# Side-chain replacements in a minibinder against an actinomycete hydrolase

The starting design is an 84-residue minibinder that lays a loop, a helix and a strand against its target, an alpha/beta fold hydrolase from Actinomycetes. All structures and outcomes here come from computed predictions of the interface, not from measurements of affinity.

Target sequence: MTTYLADAAEDLTADGPSATFTYRRIGPRGGIPLVLLNRVRGTLDWWDPELLDRLAAAHDVIVFDNVGTGYTAGTPHDSVEGLADGTVEFIEALGLPQVDLLGWTLGGTVAQRIARTRPDLVRKLVVAA

Starting binder sequence: SKYKLKLSKKRLDIIVKIILFVLESDSVDVAFIGDEEDDDDDYYEDYDEDNKVKVVYFPSIGLGVAFIVKDKSVIKDFKKKVLN

The two are predicted to dock like this:
Amino acid sequence: MTTYLADAAEDLTADGPSATFTYRRIGPRGGIPLVLLNRVRGTLDWWDPELLDRLAAAHDVIVFDNVGTGYTAGTPHDSVEGLADGTVEFIEALGLPQVDLLGWTLGGTVAQRIARTRPDLVRKLVVAA
Amino acid sequence: SKYKLKLSKKRLDIIVKIILFVLESDSVDVAFIGDEEDDDDDYYEDYDEDNKVKVVYFPSIGLGVAFIVKDKSVIKDFKKKVLN
Repeated sequence: MTTYLADAAEDLTADGPSATFTYRRIGPRGGIPLVLLNRVRGTLDWWDPELLDRLAAAHDVIVFDNVGTGYTAGTPHDSVEGLADGTVEFIEALGLPQVDLLGWTLGGTVAQRIARTRPDLVRKLVVAA
Repeated sequence: SKYKLKLSKKRLDIIVKIILFVLESDSVDVAFIGDEEDDDDDYYEDYDEDNKVKVVYFPSIGLGVAFIVKDKSVIKDFKKKVLN
């Protein structure tokens, strides 16, 4: 048994238009979920599990594999626009009307595009470089 | 075995606190966290009234954060939540 909820979390799937996305979700439900957007070609396993667990102590935290990364099959996107489209497909596949976004490096650029093109979908935006 | 995000304990602590501050704030919806190099070891902060931006520096761990703020009250809230 691991010491982190993030490491013990089940791999879940969500069927989107372009892929069946693999994701993990930890923390209490009822609030606006926080979706983490990865560095270039990053997988849901890339995140520091202590970071995830500390956020999940009070927040609904979602990490996922975008198209063609990790356990999500398909051809990876090679543009910010494509990565943003895949991320929006994932969010909508979960039926989430609004999210908070945390984007790391390239994921920060992707998060900013989503906030600009889909402002009703994004409540809070944190960009980490 | 896998490539992972690796943060020092101190950077992790501050980054978590910044993220939680934004998620839980009524006055801030957007923050940018980045690397900063500075020879000054002291914590300090600055406020740009014209652009509604609060900048906070943590020189000893090489971090800076810019908050897009709705009003000046965020300064007191940040100190309370992050520094306590």

In the binder's N-terminal loop, Leu5 rests against target Trp46 and Trp104. The first helix sets Leu12, Ile19 and Leu23 against target Leu51, Leu55 and Leu34, respectively. Binder residues Asp29 to Ile33 then run alongside target Leu125 to Ala129, held by backbone hydrogen bonds.

## Round 1: Val4 and Glu13

Valine in place of Lys4, with glutamate in place of Asp13, leaves predicted binding about the same. Position 4 trades a hydrogen bond to the backbone of target Asp45 for contact with target Trp46, while glutamate preserves the salt bridge to target Arg54. The starting design remains the running best.

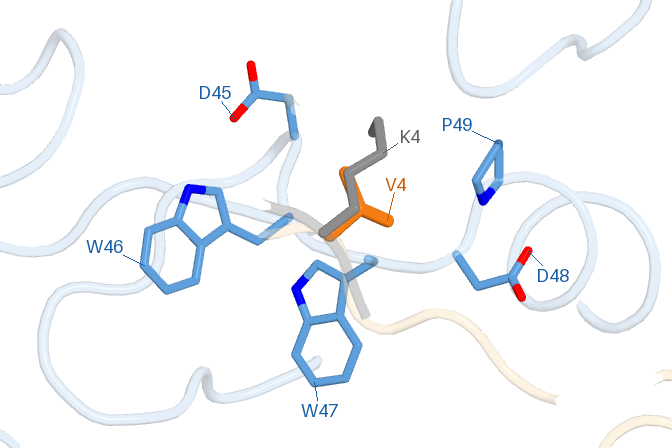
Valine (orange) in place of Lys4 (gray), with target residues Asp45 to Pro49 in blue. In every panel, a dashed line is a polar contact in that particular model; the description keeps to bonds found in a majority of the models.

## Round 2: Glu9 and Ala74

Glutamate in place of Lys9, with alanine in place of Val74, is favored by the calculation, and both are carried forward. Neither position touches the target consistently, before or after, although binder Leu5 gains contact with target Asp48. Reversing a positive charge near target Arg54 may help, but the contacts offer no clear explanation.

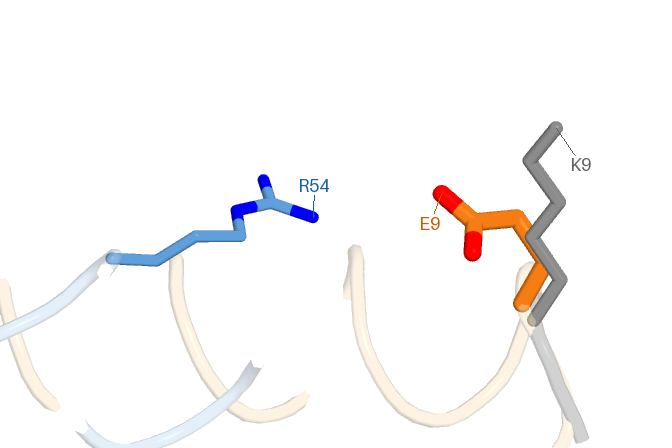
Glutamate in place of Lys9, shown with target Arg54.

## Round 3: Leu15 and Glu20

Leucine in place of Ile15 and glutamate in place of Leu20 are together expected to reduce affinity, and the pair is dropped. Ile15 only grazes target Trp104, whereas leucine meets both it and target Leu51. Position 20 moves from target Leu55 to target His59. Meanwhile binder Leu5 loses its packing against target Trp46, so a disturbed loop may outweigh the gains.

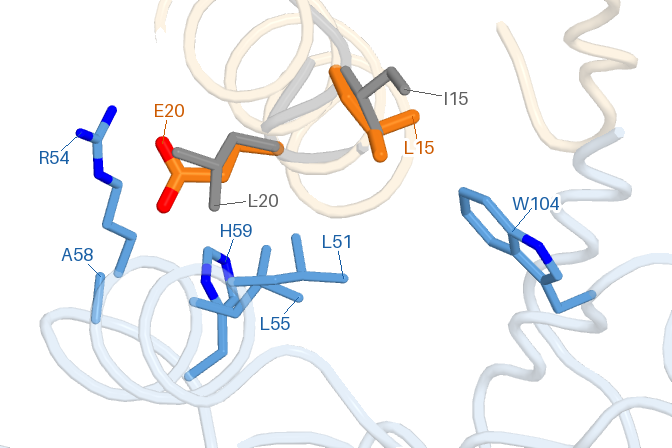
Leucine in place of Ile15 and glutamate in place of Leu20, with target Leu51, Leu55, His59 and Trp104.

## Round 4: Phe7 and Lys14

With phenylalanine in place of Leu7 and lysine in place of Ile14, modelled affinity is essentially unchanged, and neither is kept. Position 7 leaves target Trp104 to lie against target Asp48, to which its backbone hydrogen-bonds. The loop gains some contacts and loses others, perhaps in balance. Position 14 stays off the interface.

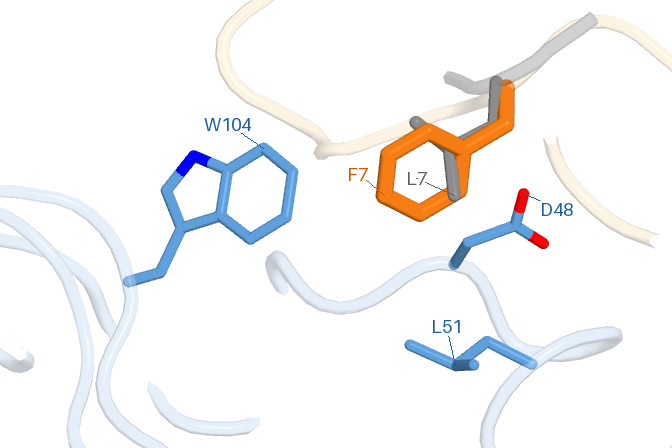
Phenylalanine in place of Leu7, with target Asp48, Leu51 and Trp104.

## Round 5: Phe7 and His32

Phenylalanine in place of Leu7, now with histidine in place of Phe32, is neither favored nor disfavored by the calculation. Here Phe7 reaches both Asp48 and Trp104 of the target. Histidine loses target Gln112 but still covers target Val127, suggesting that the glutamine contact is dispensable. The running best stands.

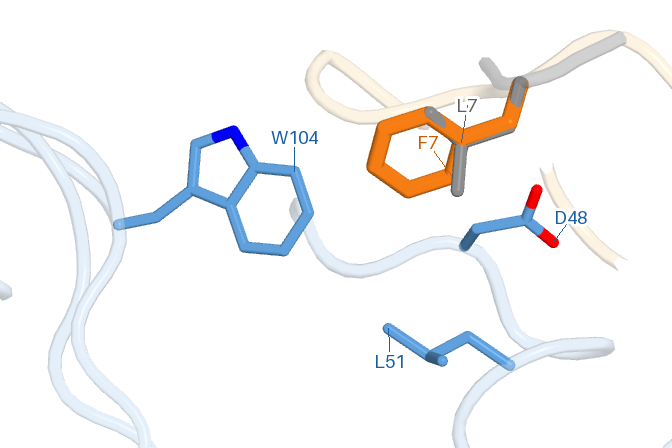
Target Asp48, Leu51 and Trp104, shown with phenylalanine in place of binder Leu7.

## Round 6: Val5 and Met32

Valine in place of Leu5, with methionine in place of Phe32, makes little difference to expected affinity and is not retained. The shorter valine keeps the backbone hydrogen bond with target Trp46 and the contact with target Trp104, but gives up leucine's other packing. Methionine only brushes target Gln112 and Val127. Both positions appear to tolerate another hydrophobic residue.

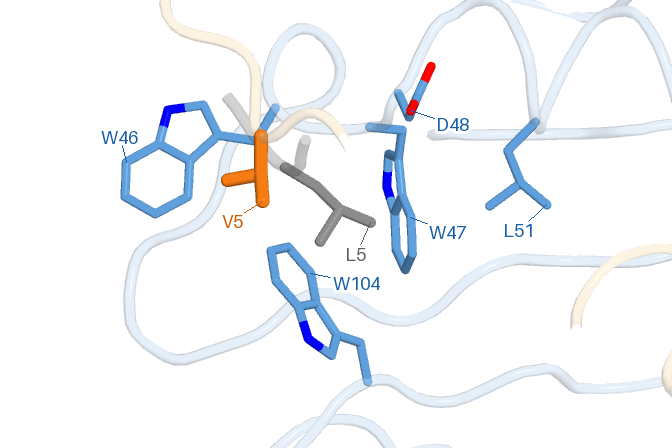
Valine in place of Leu5, with target Trp46, Trp47, Asp48 and Trp104.

## Round 7: Gly5 and Lys28

Glycine in place of Leu5, with lysine in place of Val28, is predicted to diminish binding sharply and is discarded. Glycine retains the backbone bond with target Trp46 but has no side chain to cover the tryptophans. Position 28 also loses its backbone hydrogen bond to target Lys124. Either loss could be responsible.

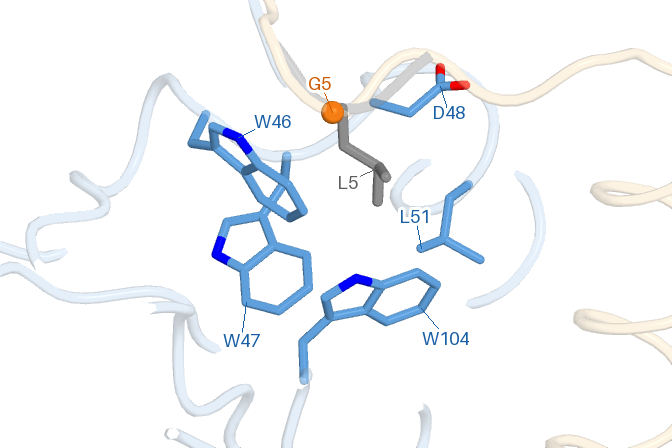
Glycine in place of Leu5, with target Trp46, Trp47 and Trp104.

## Round 8: Ser3 and Phe4

A design with serine in place of Tyr3 and phenylalanine in place of Lys4 is about as likely to bind, by the model, as the running best. Serine hydrogen-bonds to target Arg39, which tyrosine only skims, while phenylalanine leans on target Asp45 without lysine's hydrogen bond. The exchanges may cancel, and neither is adopted.

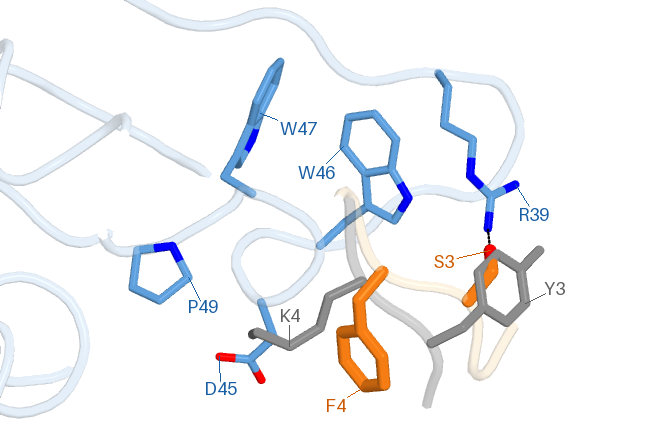
Serine in place of Tyr3 and phenylalanine in place of Lys4, with target Arg39, Asp45 and Trp46.

## Round 9: Glu20 and Ser34

Glutamate in place of Leu20, this time with serine in place of Gly34, is expected to enhance affinity, giving a new running best. Position 20 again exchanges target Leu55 for target His59, a plausible polar partner, and binder Glu9 now forms a salt bridge with target Arg54. Serine, like glycine, hardly reaches target Ala129. Neither replacement can be credited alone, but the result hints that Leu15 is the liability in round 3.

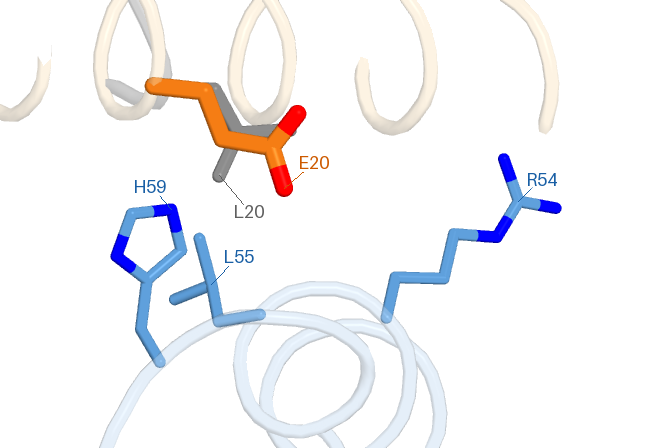
Glutamate in place of Leu20, with target Arg54, Leu55 and His59.

## Round 10: Ala12 and Tyr23

Alanine in place of Leu12, with tyrosine in place of Leu23, is disfavored by the calculation and set aside. Alanine forfeits leucine's packing against target Glu50 and Leu51. Tyrosine hydrogen-bonds to the backbone of target Ile32 but leaves target Leu34 and Asp100, and binder Glu24 separates from target His59. Lost hydrophobic contact at either site may explain the decline.

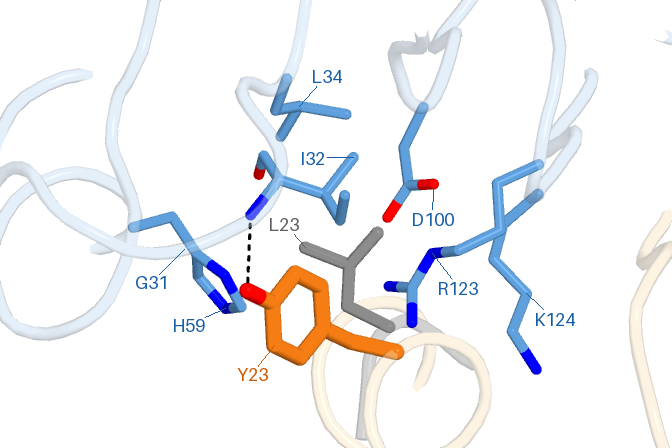
Tyrosine in place of Leu23, with target Ile32, Leu34, His59 and Asp100.

## Round 11: Asn31 and Val33

Asparagine in place of Ala31 and valine in place of Ile33 give what is expected to be a far weaker binder, which is not kept. Both positions lose their backbone bonds to the target strand, and the binder shifts so that its Gly64 and Ala66 pair there instead. The larger, polar asparagine may not fit, or valine may pack less well than isoleucine.

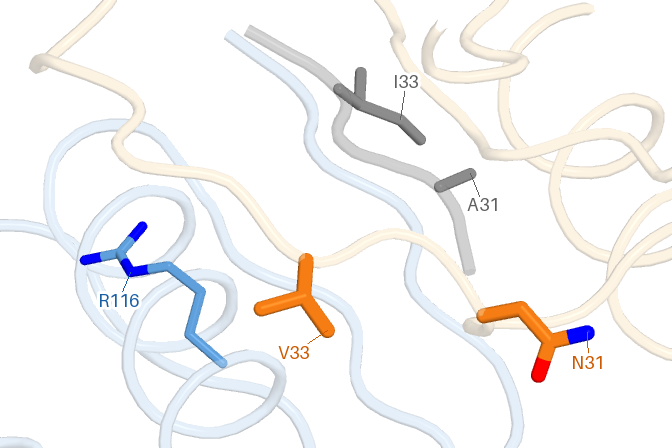
Asparagine in place of Ala31 and valine in place of Ile33, with target Arg116 and the old binder overlaid on the new pose.

## Round 12: Arg23 and Tyr32

With arginine in place of Leu23 and tyrosine in place of Phe32, the design is less likely to bind, by the model, so the running best holds. Arginine adds a salt bridge to target Asp100, and tyrosine a hydrogen bond to target Gln112. However, the new positive charge lies near target Arg123, and binder Glu24 again loses target His59. These costs may exceed the value of the new bonds.

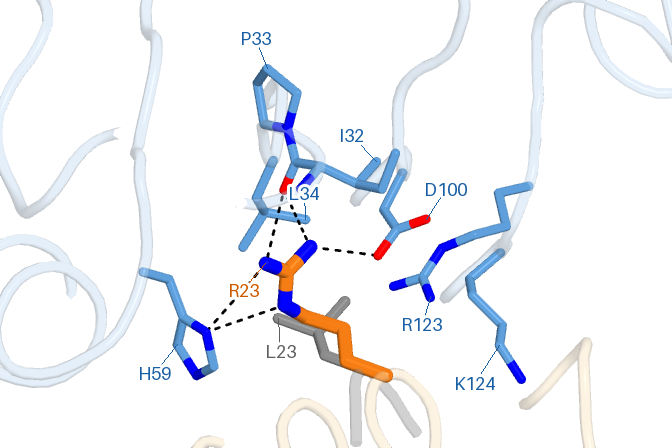
Arginine in place of Leu23, with target His59, Asp100 and Arg123.

## Round 13: Ile30 and Thr55

Isoleucine in place of Val30, with threonine in place of Val55, has no appreciable effect on predicted binding and is not carried forward. Either branched side chain at position 30 rests on target Leu125, and binder position 55 makes no lasting target contact in either form.

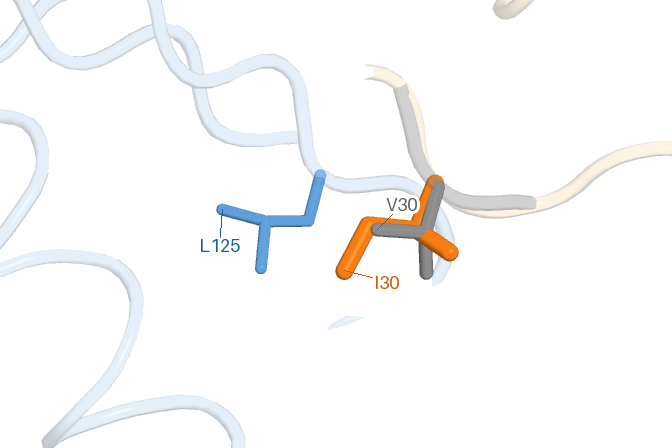
Isoleucine in place of Val30, with target Leu125.

## Round 14: Arg4 and Lys11

Arginine in place of Lys4, with lysine in place of Arg11, is predicted to diminish binding and is dropped. Arg4 keeps the hydrogen bond to target Asp45, adds a salt bridge to target Asp7 and lies against target Trp46 and Pro49. Position 11 has no steady partner either way. These contacts do not explain the result.

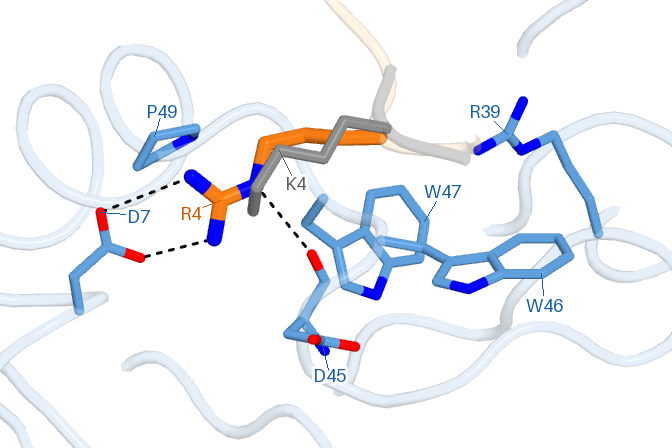
Arginine in place of Lys4, with target Asp7, Asp45, Trp46 and Pro49.

## Round 15: Gln1 and Asn32

Glutamine in place of Ser1, with asparagine in place of Phe32, is strongly disfavored by the calculation and discarded. Position 1 makes only glancing contacts before and after, whereas position 32 loses its hold on target Val127. Asparagine, polar and poorly suited to strands, is the likelier cause, though it is not tested alone.

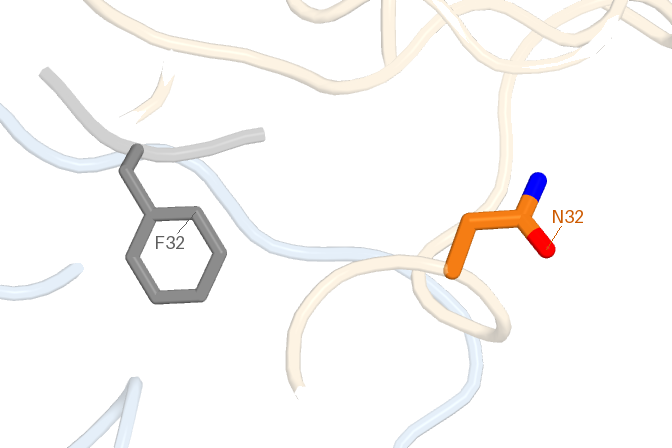
Asparagine in place of Phe32, with the old binder overlaid on the new pose and no target residue near enough to draw.

## Round 16: Glu6 and Ala23

Glutamate in place of Lys6 and alanine in place of Leu23 are jointly expected to reduce affinity, and neither is kept. Position 6 remains in marginal contact with target Asp48. Alanine preserves the backbone bond to target Arg123 but loses the packing against target Leu34, His59 and Asp100, probably the main cost. Binder Glu24 also releases target His59.

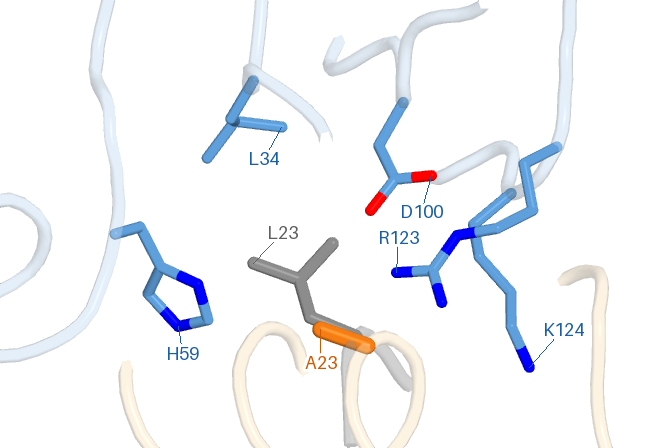
Alanine in place of Leu23, with target Leu34, His59, Asp100 and Arg123.

## What the target wants from a binder

The overall best design comes from round 9 and carries Glu9, Glu20, Ser34 and Ala74. Its interface is confidently modelled, and it is expected to be a much stronger binder than the starting design.

Final binder sequence: SKYKLKLSEKRLDIIVKIIEFVLESDSVDVAFISDEEDDDDDYYEDYDEDNKVKVVYFPSIGLGVAFIVKDKSAIKDFKKKVLN

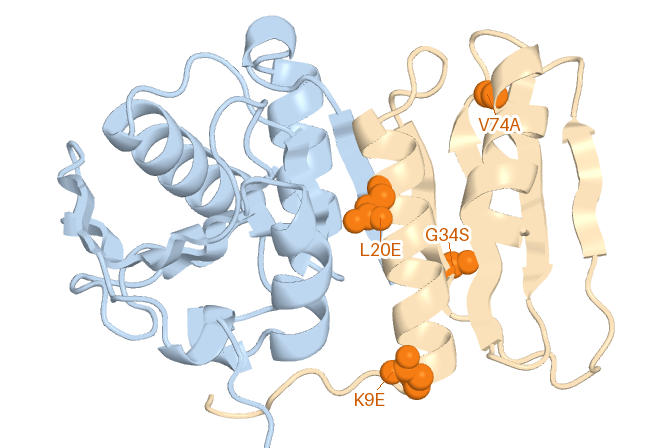
The final complex, with the target pale blue, the binder pale orange and side chains that differ from the start as orange spheres.

The predictions favor hydrophobic anchors in all three binder segments. In the loop, leucine or valine at position 5 covers target Trp104. In the helix, Leu12 and Leu23 meet target Leu51 and Leu34. In the strand, Ala31 and Ile33 maintain backbone pairing, while position 32 accepts phenylalanine, histidine or methionine. Around these anchors, the favored designs place glutamates near target Arg54 and, in the best, His59.

Because replacements come in pairs, individual liabilities remain inferences. The calculation most strongly disfavors designs that combine glycine at position 5 with lysine at 28, or that bring asparagine into the pairing strand. It also argues against tyrosine, arginine or alanine at position 23, where added polar bonds or a smaller side chain appear to be poor substitutes for the fit of leucine.